Our target was a PadR N-terminal domain-containing transcription regulator from Bacillales, with this sequence: MSLSLEIFILGILSEGHSHPYEIKKTILKNLSDEENLKIKDGTLYYRFDTLLKKELIQKVEVVREANRPDKTMYAITDKGREVLKEDIYKSFKNFSNIKTVYSSILFLKHVDLQIVMFLVQEAIEKVKKQREQLINESAAEWWESRETEIDYGKKEDYHFVKNHFNEAIDFNLAGLEKFLAFLKQKQ

We started from a minibinder of 68 residues: MSESFKSRTLEIVRSRVDGDPETLEVMAEYLMDKVLDQAGDKSEDEMIEMVKDAAEDMIEDLEEEDDD

Predicted complex (target, then binder):
Amino acid sequence: MSLSLEIFILGILSEGHSHPYEIKKTILKNLSDEENLKIKDGTLYYRFDTLLKKELIQKVEVVREANRPDKTMYAITDKGREVLKEDIYKSFKNFSNIKTVYSSILFLKHVDLQIVMFLVQEAIEKVKKQREQLINESAAEWWESRETEIDYGKKEDYHFVKNHFNEAIDFNLAGLEKFLAFLKQKQ
Amino acid sequence: MSESFKSRTLEIVRSRVDGDPETLEVMAEYLMDKVLDQAGDKSEDEMIEMVKDAAEDMIEDLEEEDDD
Repeated sequence: MSLSLEIFILGILSEGHSHPYEIKKTILKNLSDEENLKIKDGTLYYRFDTLLKKELIQKVEVVREANRPDKTMYAITDKGREVLKEDIYKSFKNFSNIKTVYSSILFLKHVDLQIVMFLVQEAIEKVKKQREQLINESAAEWWESRETEIDYGKKEDYHFVKNHFNEAIDFNLAGLEKFLAFLKQKQ
Repeated sequence: MSESFKSRTLEIVRSRVDGDPETLEVMAEYLMDKVLDQAGDKSEDEMIEMVKDAAEDMIEDLEEEDDD
């Protein structure tokens, strides 16, 4: 939550001046991920205020609008741009699910793609190792030993869950490999 | 109307939240922008009730923020 939201705020402000509620609308309009990017107003306000107090963003102007209150506009600072780069690299470090880095992908122009490619390669190898371990593990033995007390209906239920879980891992791995290929094309 | 709405919104924030003036002004501006975006043809009194409701929701969100 907090790293992804911070990257969104800094990234949006790196591309132009904005104000707090407009940032929320921009995030929701472009990435409506109900599970990873759904943002409460207080959460956004808190993070925005924190970035302001850390001087990663700053007030730059007041814009007057007819029949509406004046709007305070904010911009990213030089320090904020450095933190944005650091946050993007941090998000790729030790990640395994591509959904957790959508915000970072949208702002790749701020970072060295060679570094990101290296981190993504490490993530791919981690996921491959985890996938191999799950295939070879005795987790199925736990469910199978319970079958002696339960009818064959539970065996089918277990196989459905196991197959779905394996398919989810394979889908994520394919996404990571596609992302790496996408990065290679940008070179 | 816009001066009155801003003044009333700021009072709502200041009465409910402790903070430095700049922090509370940011909160008030956020609430005003949200309510104005959603209000359509509502009266200022109706918008102020929307501000109160949104402020309470934000305060609950802030109480749940335990970062770092």

All the structures and binding outcomes you will meet here were computed, and none was measured.

Let me walk you around the site. The binder's second helix ran past target His19, Pro20 and Tyr21 and alongside a loop carrying Arg68 and Pro69. Its third helix met target Lys40 and the helical stretch from Asp41 to Tyr46, and both binder helices touched target Tyr45. Acidic binder residues paired with target Lys25, Lys40 and Lys53. Each variant was compared with the best design up to that point, which I will call the parent sequence.

D61N/E65R was predicted to weaken binding to the target severely. In the parent's third helix, Asp61 lay against target Lys40 and hydrogen-bonded to the backbone of Gly42, while binder Glu65 bonded to target Thr43. The variant could not be placed reliably on the target. Acidic side chains often suit the start of a helix, especially beside a lysine, so the shift toward positive charge may have hurt, although we cannot separate the two swaps.

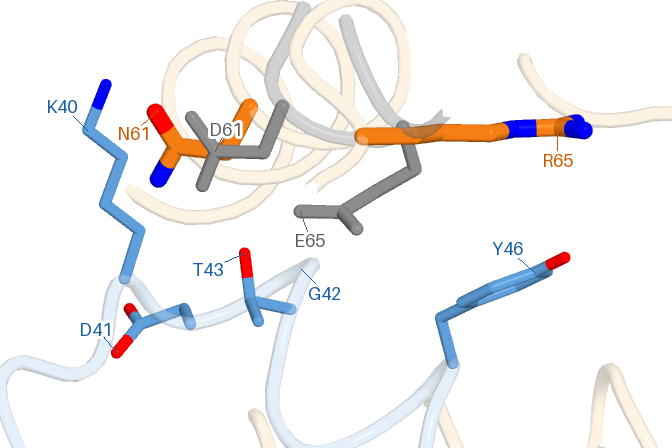
D61N/E65R near target Lys40, Gly42 and Thr43, with old side chains in gray, new ones in orange and target residues in blue. These views use one predicted model apiece and draw its polar contacts as dashes; some don't hold up in repeat predictions, and the text doesn't count them.

Following D33N, the modelled complex showed essentially unchanged binding. Asp33, in the binder's second helix, had hydrogen-bonded to target His19 and touched Tyr21. Asparagine kept the Tyr21 contact and bonded to target Arg68 instead, while binder Asp37 gained a salt bridge to that same arginine. This looked like an even trade of polar contacts, and the parent sequence stayed.

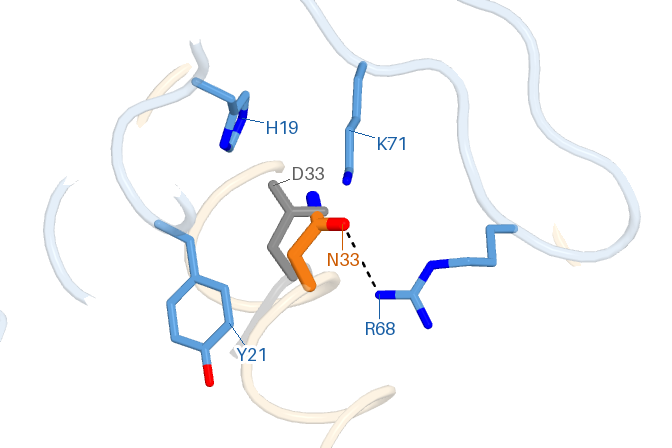
D33N with target His19, Tyr21, Arg68 and Lys71.

There was reason to expect that D33L/L36F made binding stronger. Binder Leu33 gave up the hydrogen bond to target His19 but nestled among His19, Tyr21, Pro69 and Lys71. One helical turn along, Phe36 kept the old leucine's contacts with target Arg68 and Pro69 and also reached Asn67. Binder Glu29 picked up a hydrogen bond to His19. Broader nonpolar cover of these rings and the loop plausibly helped, though neither swap can claim the credit alone. Both went into the new parent sequence.

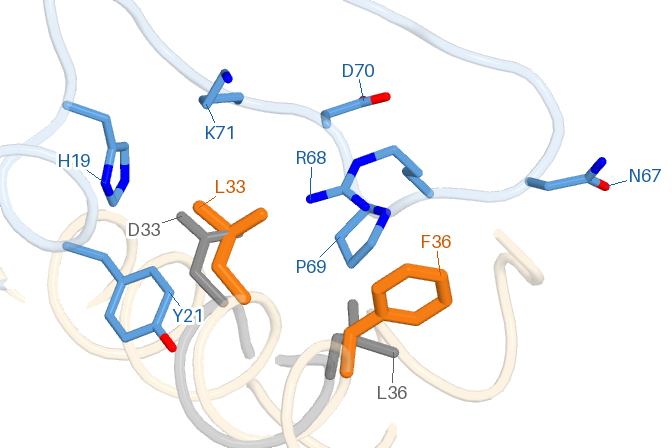
D33L/L36F beside target His19, Tyr21 and the stretch from Asn67 to Lys71.

E29A/L33D weakened predicted binding. Binder Glu29 had hydrogen-bonded to target His19 and to both the side chain and backbone of Thr72, whereas alanine made no lasting contact. Aspartate at position 33 regained its bond to His19 but no longer reached target Pro69 or Lys71. The variant thus shed a polar network and some nonpolar contact together, and either loss could explain the result. It was dropped.

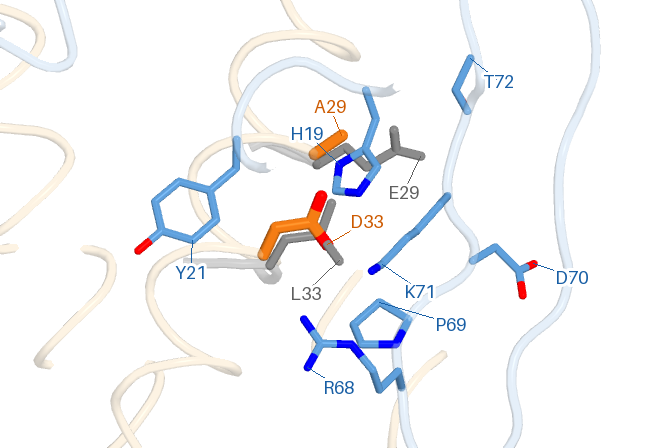
E29A/L33D with target His19, Tyr21, Pro69, Lys71 and Thr72.

After E29Q, computed binding was about the same. Glutamine has much the same reach as glutamate, and it preserved the hydrogen bonds to target His19 and Thr72, including the one to the backbone. I would infer that length and hydrogen bonding mattered more here than negative charge. The parent kept Glu29.

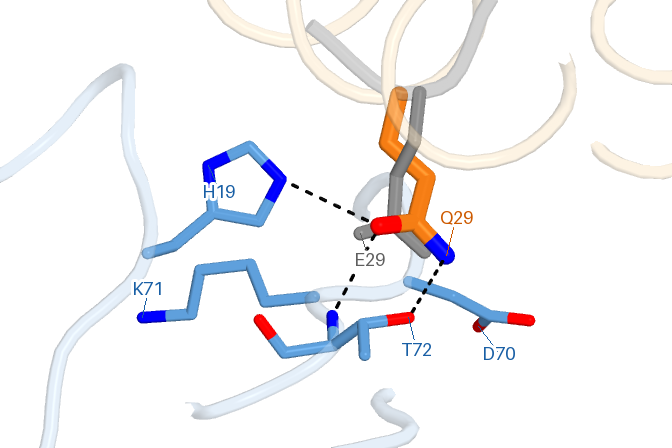
E29Q among target His19, Asp70, Lys71 and Thr72.

We had reason to expect weaker binding from Y30I/E64W. Binder Tyr30 had rested against target Pro20, Tyr21 and Leu44 and hydrogen-bonded to Asp41. Isoleucine, with neither ring nor hydroxyl, touched only target Pro20 and Tyr45. In the third helix, tryptophan abolished Glu64's salt bridge to target Lys40 and found no stable partner. Either change may have been costly, and neither was kept.

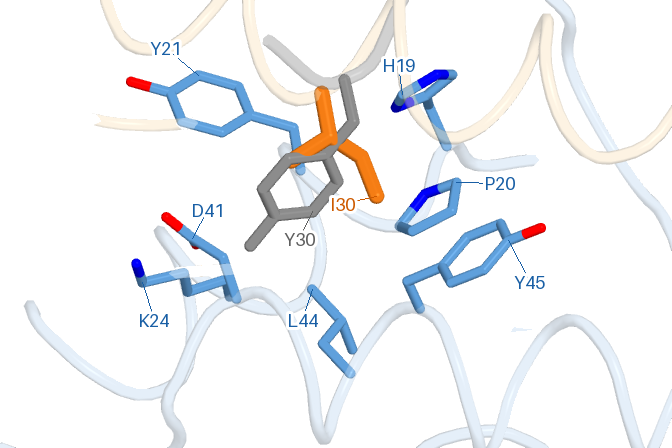
Y30I with target Pro20, Tyr21, Asp41, Leu44 and Tyr45.

V26G strengthened binding to the target in the prediction. Val26, in the binder's second helix, had leaned on target Tyr45, which glycine only grazed. Around it, the backbone of binder Met27 gained a hydrogen bond to Tyr45, and target Lys53 gained a salt bridge from binder Asp20 and a hydrogen bond from binder Thr23. Contacts from binder Tyr30 to target Leu44 and from binder Leu62 to Tyr45 fell away. Glycine usually destabilizes a helix, but here removing the side chain may have let the helix settle closer to the tyrosine. This variant became the parent sequence.

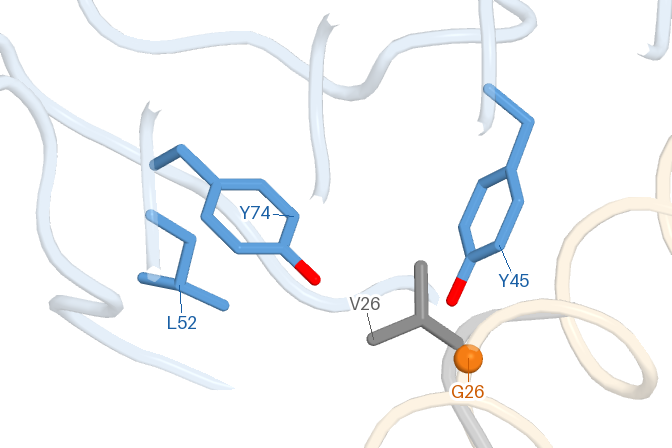
V26G near target Tyr45, Leu52 and Tyr74.

Following S2L, the complex showed no real change in predicted binding. Ser2, in the binder's N-terminal loop, had no persistent contact in this parent. Leucine reached target Asn67, Arg68 and Pro69, but binder Phe36 lost touch with Asn67. Perhaps the two side chains were simply sharing one surface. Serine stayed.

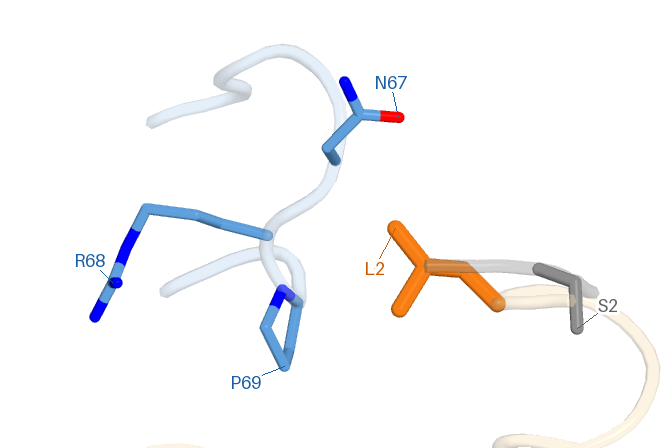
S2L beside target Asn67, Arg68 and Pro69.

M58F could be expected to make binding neither stronger nor weaker. From the binder's third helix, Met58 covered target Asp41, Gly42 and Tyr45, and phenylalanine covered the same residues. That patch apparently accepted either a flexible or an aromatic hydrophobic group. The parent retained methionine.

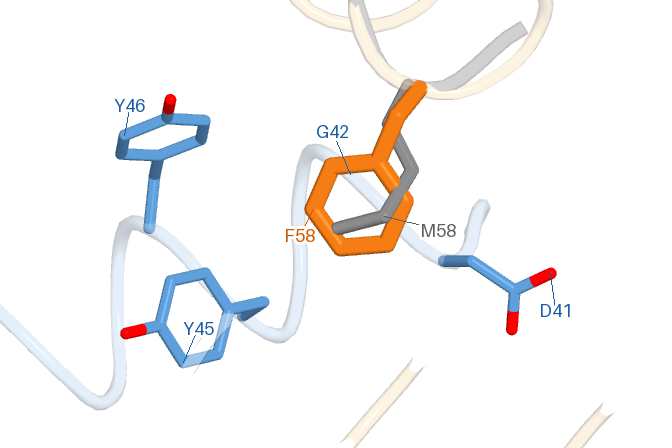
M58F with target Asp41, Gly42, Tyr45 and Tyr46.

V17I/E56D left modelled binding much as it was. Val17, in a binder loop, only brushed target Tyr46, and isoleucine held no consistent contact. Position 56, in the third helix, did not engage the target with either acid. These were conservative swaps with seemingly little at stake, and they were not carried forward.

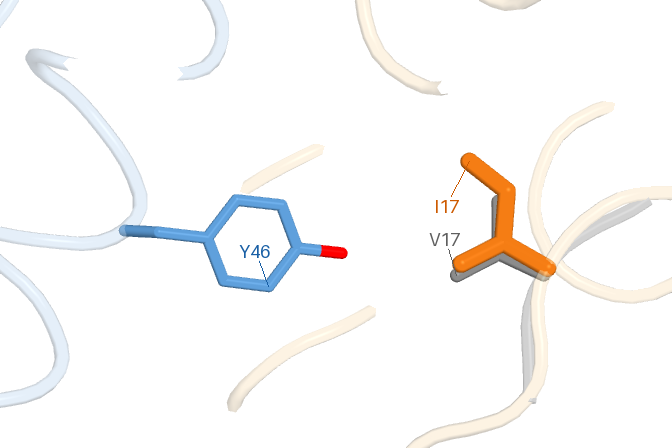
V17I near target Tyr46.

With T23D/L62M, the complex showed impaired binding in the calculation. Binder Thr23 had hydrogen-bonded to both Asp49 and Lys53 of the target. Aspartate formed a salt bridge with the lysine but brought its negative charge close to Asp49, and binder Asp20 lost its own bridge to Lys53. Meanwhile, methionine at position 62 touched target Gly42 and Tyr45, where leucine had touched Tyr46. A neutral hydroxyl probably suited the oppositely charged pair better, though the methionine may have contributed too. Both swaps were set aside.

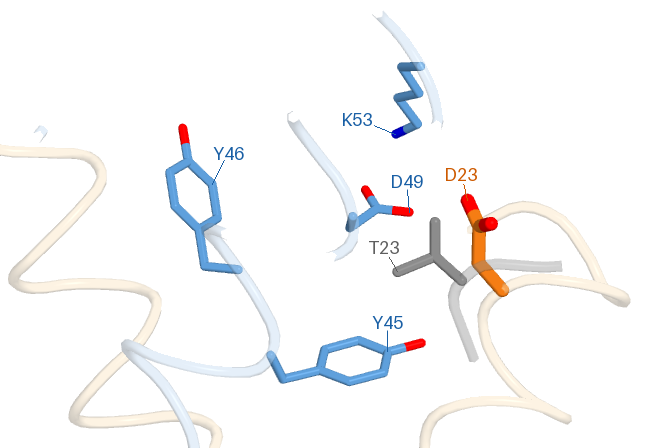
T23D with target Tyr45, Asp49 and Lys53.

There was reason to expect that E29R/E65P made binding much weaker. Binder Arg29 only skimmed target Asp70 and Thr72, without the hydrogen bonds that glutamate and glutamine had both made. Pro65 lost the bond to target Thr43, and proline can also disturb a helix. Binder Leu33 came away from target Tyr21 as well. With polar contacts lost from two helices at once, I cannot apportion the damage, and the parent stood.

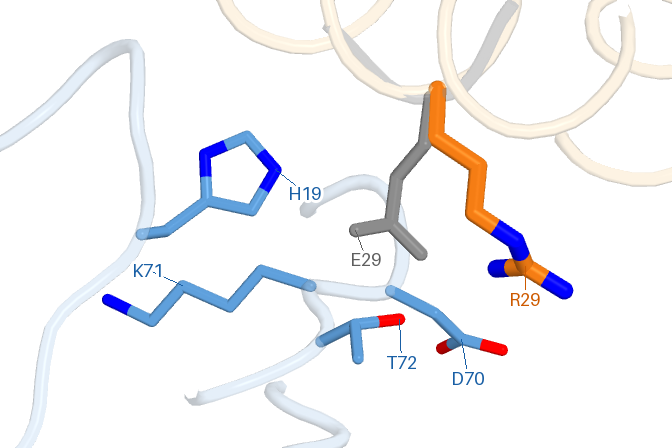
E29R beside target His19, Asp70, Lys71 and Thr72.

D66E left predicted binding practically unchanged. This position, late in the binder's third helix, made no sustained contact with the target before or after. Adding a methylene group while keeping the charge presumably offered the target nothing new, and Asp66 remained.

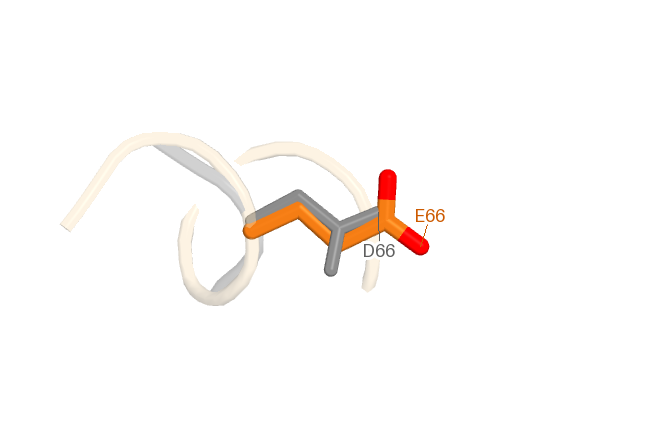
D66E on the binder, with no target residue near enough to be drawn.

Following D20Q, the complex was predicted to show greatly impaired binding. Asp20, in the loop before the binder's second helix, had formed a salt bridge with target Lys53, which neutral glutamine cannot do. Be careful with that explanation, though, because the D33L/L36F variant had improved while losing the same bridge. Aspartate may also have helped shape the loop, but there was no dependable bound structure of the variant to tell us. The swap was discarded.

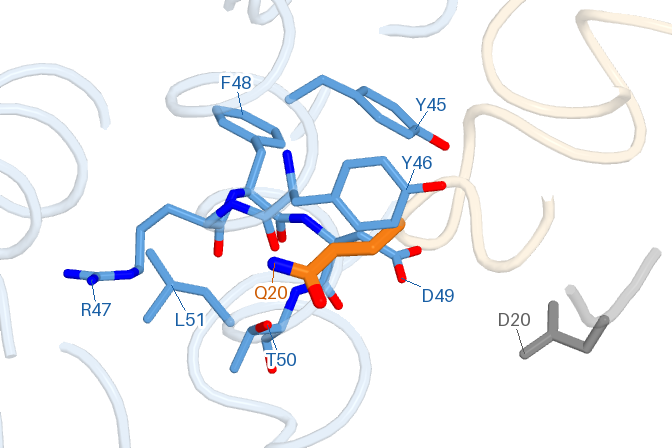
D20Q, laid onto the parent's pose, with target residues Tyr45 through Leu51.

We could expect far weaker binding from Y30D/L33Y. In the parent, binder Tyr30 and Leu33 together covered target His19, Pro20 and Tyr21, and Tyr30 hydrogen-bonded to target Asp41. No convincing placement emerged for the variant, so we can only reason from chemistry. Aspartate would remove an aromatic ring and put an acid near Asp41, while tyrosine might crowd the space that leucine had filled. Neither swap was adopted.

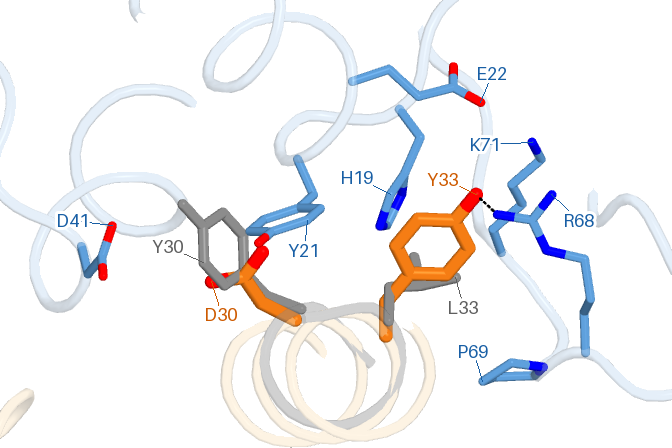
Y30D/L33Y with target His19, Tyr21, Asp41, Pro69 and Lys71.

M1Q/M58Q weakened computed binding. The binder's first residue had only a glancing contact with target Asn67 either way. At position 58, glutamine stayed against target Asp41 and Gly42 but lost Tyr45. Since phenylalanine had kept that contact and been tolerated, I suspect this position needed a hydrophobic side chain, although M58Q was never tried alone. Both methionines stayed.

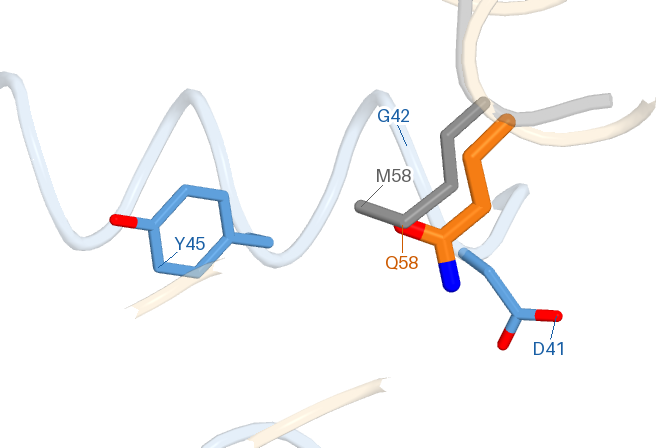
M58Q beside target Asp41, Gly42 and Tyr45.

After D37R, the modelled complex showed poorer binding. Asp37, in the binder's second helix, had hydrogen-bonded to target Tyr21 and formed a salt bridge with Lys25. Arginine still touched both, but it lost those polar interactions and placed a positive charge beside the lysine. Binder Leu33 also lost contact with Tyr21. Turning attraction into repulsion was the likely cost, and Asp37 was retained.

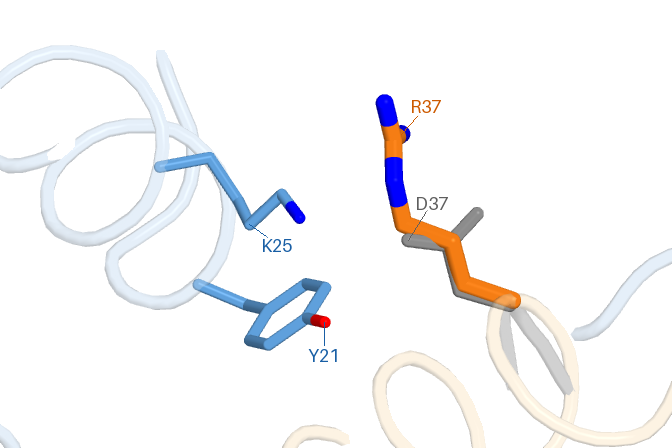
D37R with target Tyr21 and Lys25.

That left D33L/L36F/V26G as the best design overall, with a confidently modelled interface and far better predicted binding than the start.

Here is its sequence: MSESFKSRTLEIVRSRVDGDPETLEGMAEYLMLKVFDQAGDKSEDEMIEMVKDAAEDMIEDLEEEDDD

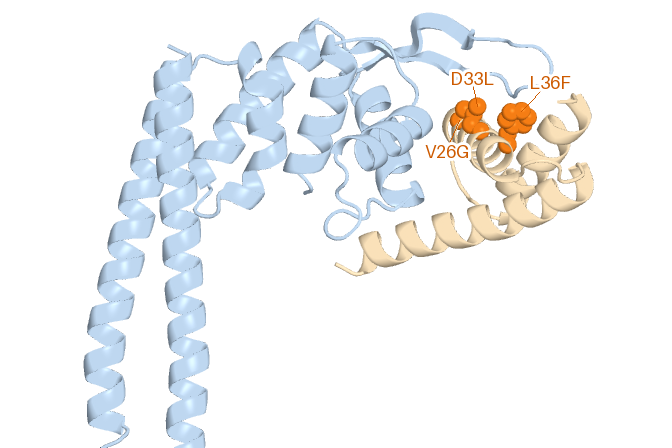
The whole final complex, with the target in pale blue, the binder in pale orange and the side chains that differ from the start as orange spheres.

So what did this target want from a binder? Along the second helix, the predictions favored tyrosine at position 30 and the hydrophobic pair Leu33 and Phe36, spread over target His19, Tyr21 and the loop around Pro69. They preferred glycine to valine at 26, beside target Tyr45, and accepted methionine or phenylalanine at 58 against that same ring. At 29, either glutamate or glutamine served to hydrogen-bond to target His19 and Thr72.

Around that core, they favored acids facing the target's lysines, most clearly binder Asp20 near Lys53 and Asp37 near Lys25. Support for binder Thr23, Asp61, Glu64 and Glu65, like that for Tyr30, came only from paired swaps and was less certain. Swaps at binder positions 2, 17, 56 and 66 brought no clear gain. What the predictions argued against was positive charge near the target's lysines, acids near its Asp41 and Asp49, and the loss of either hydrophobic cover or the hydrogen bonds beside it.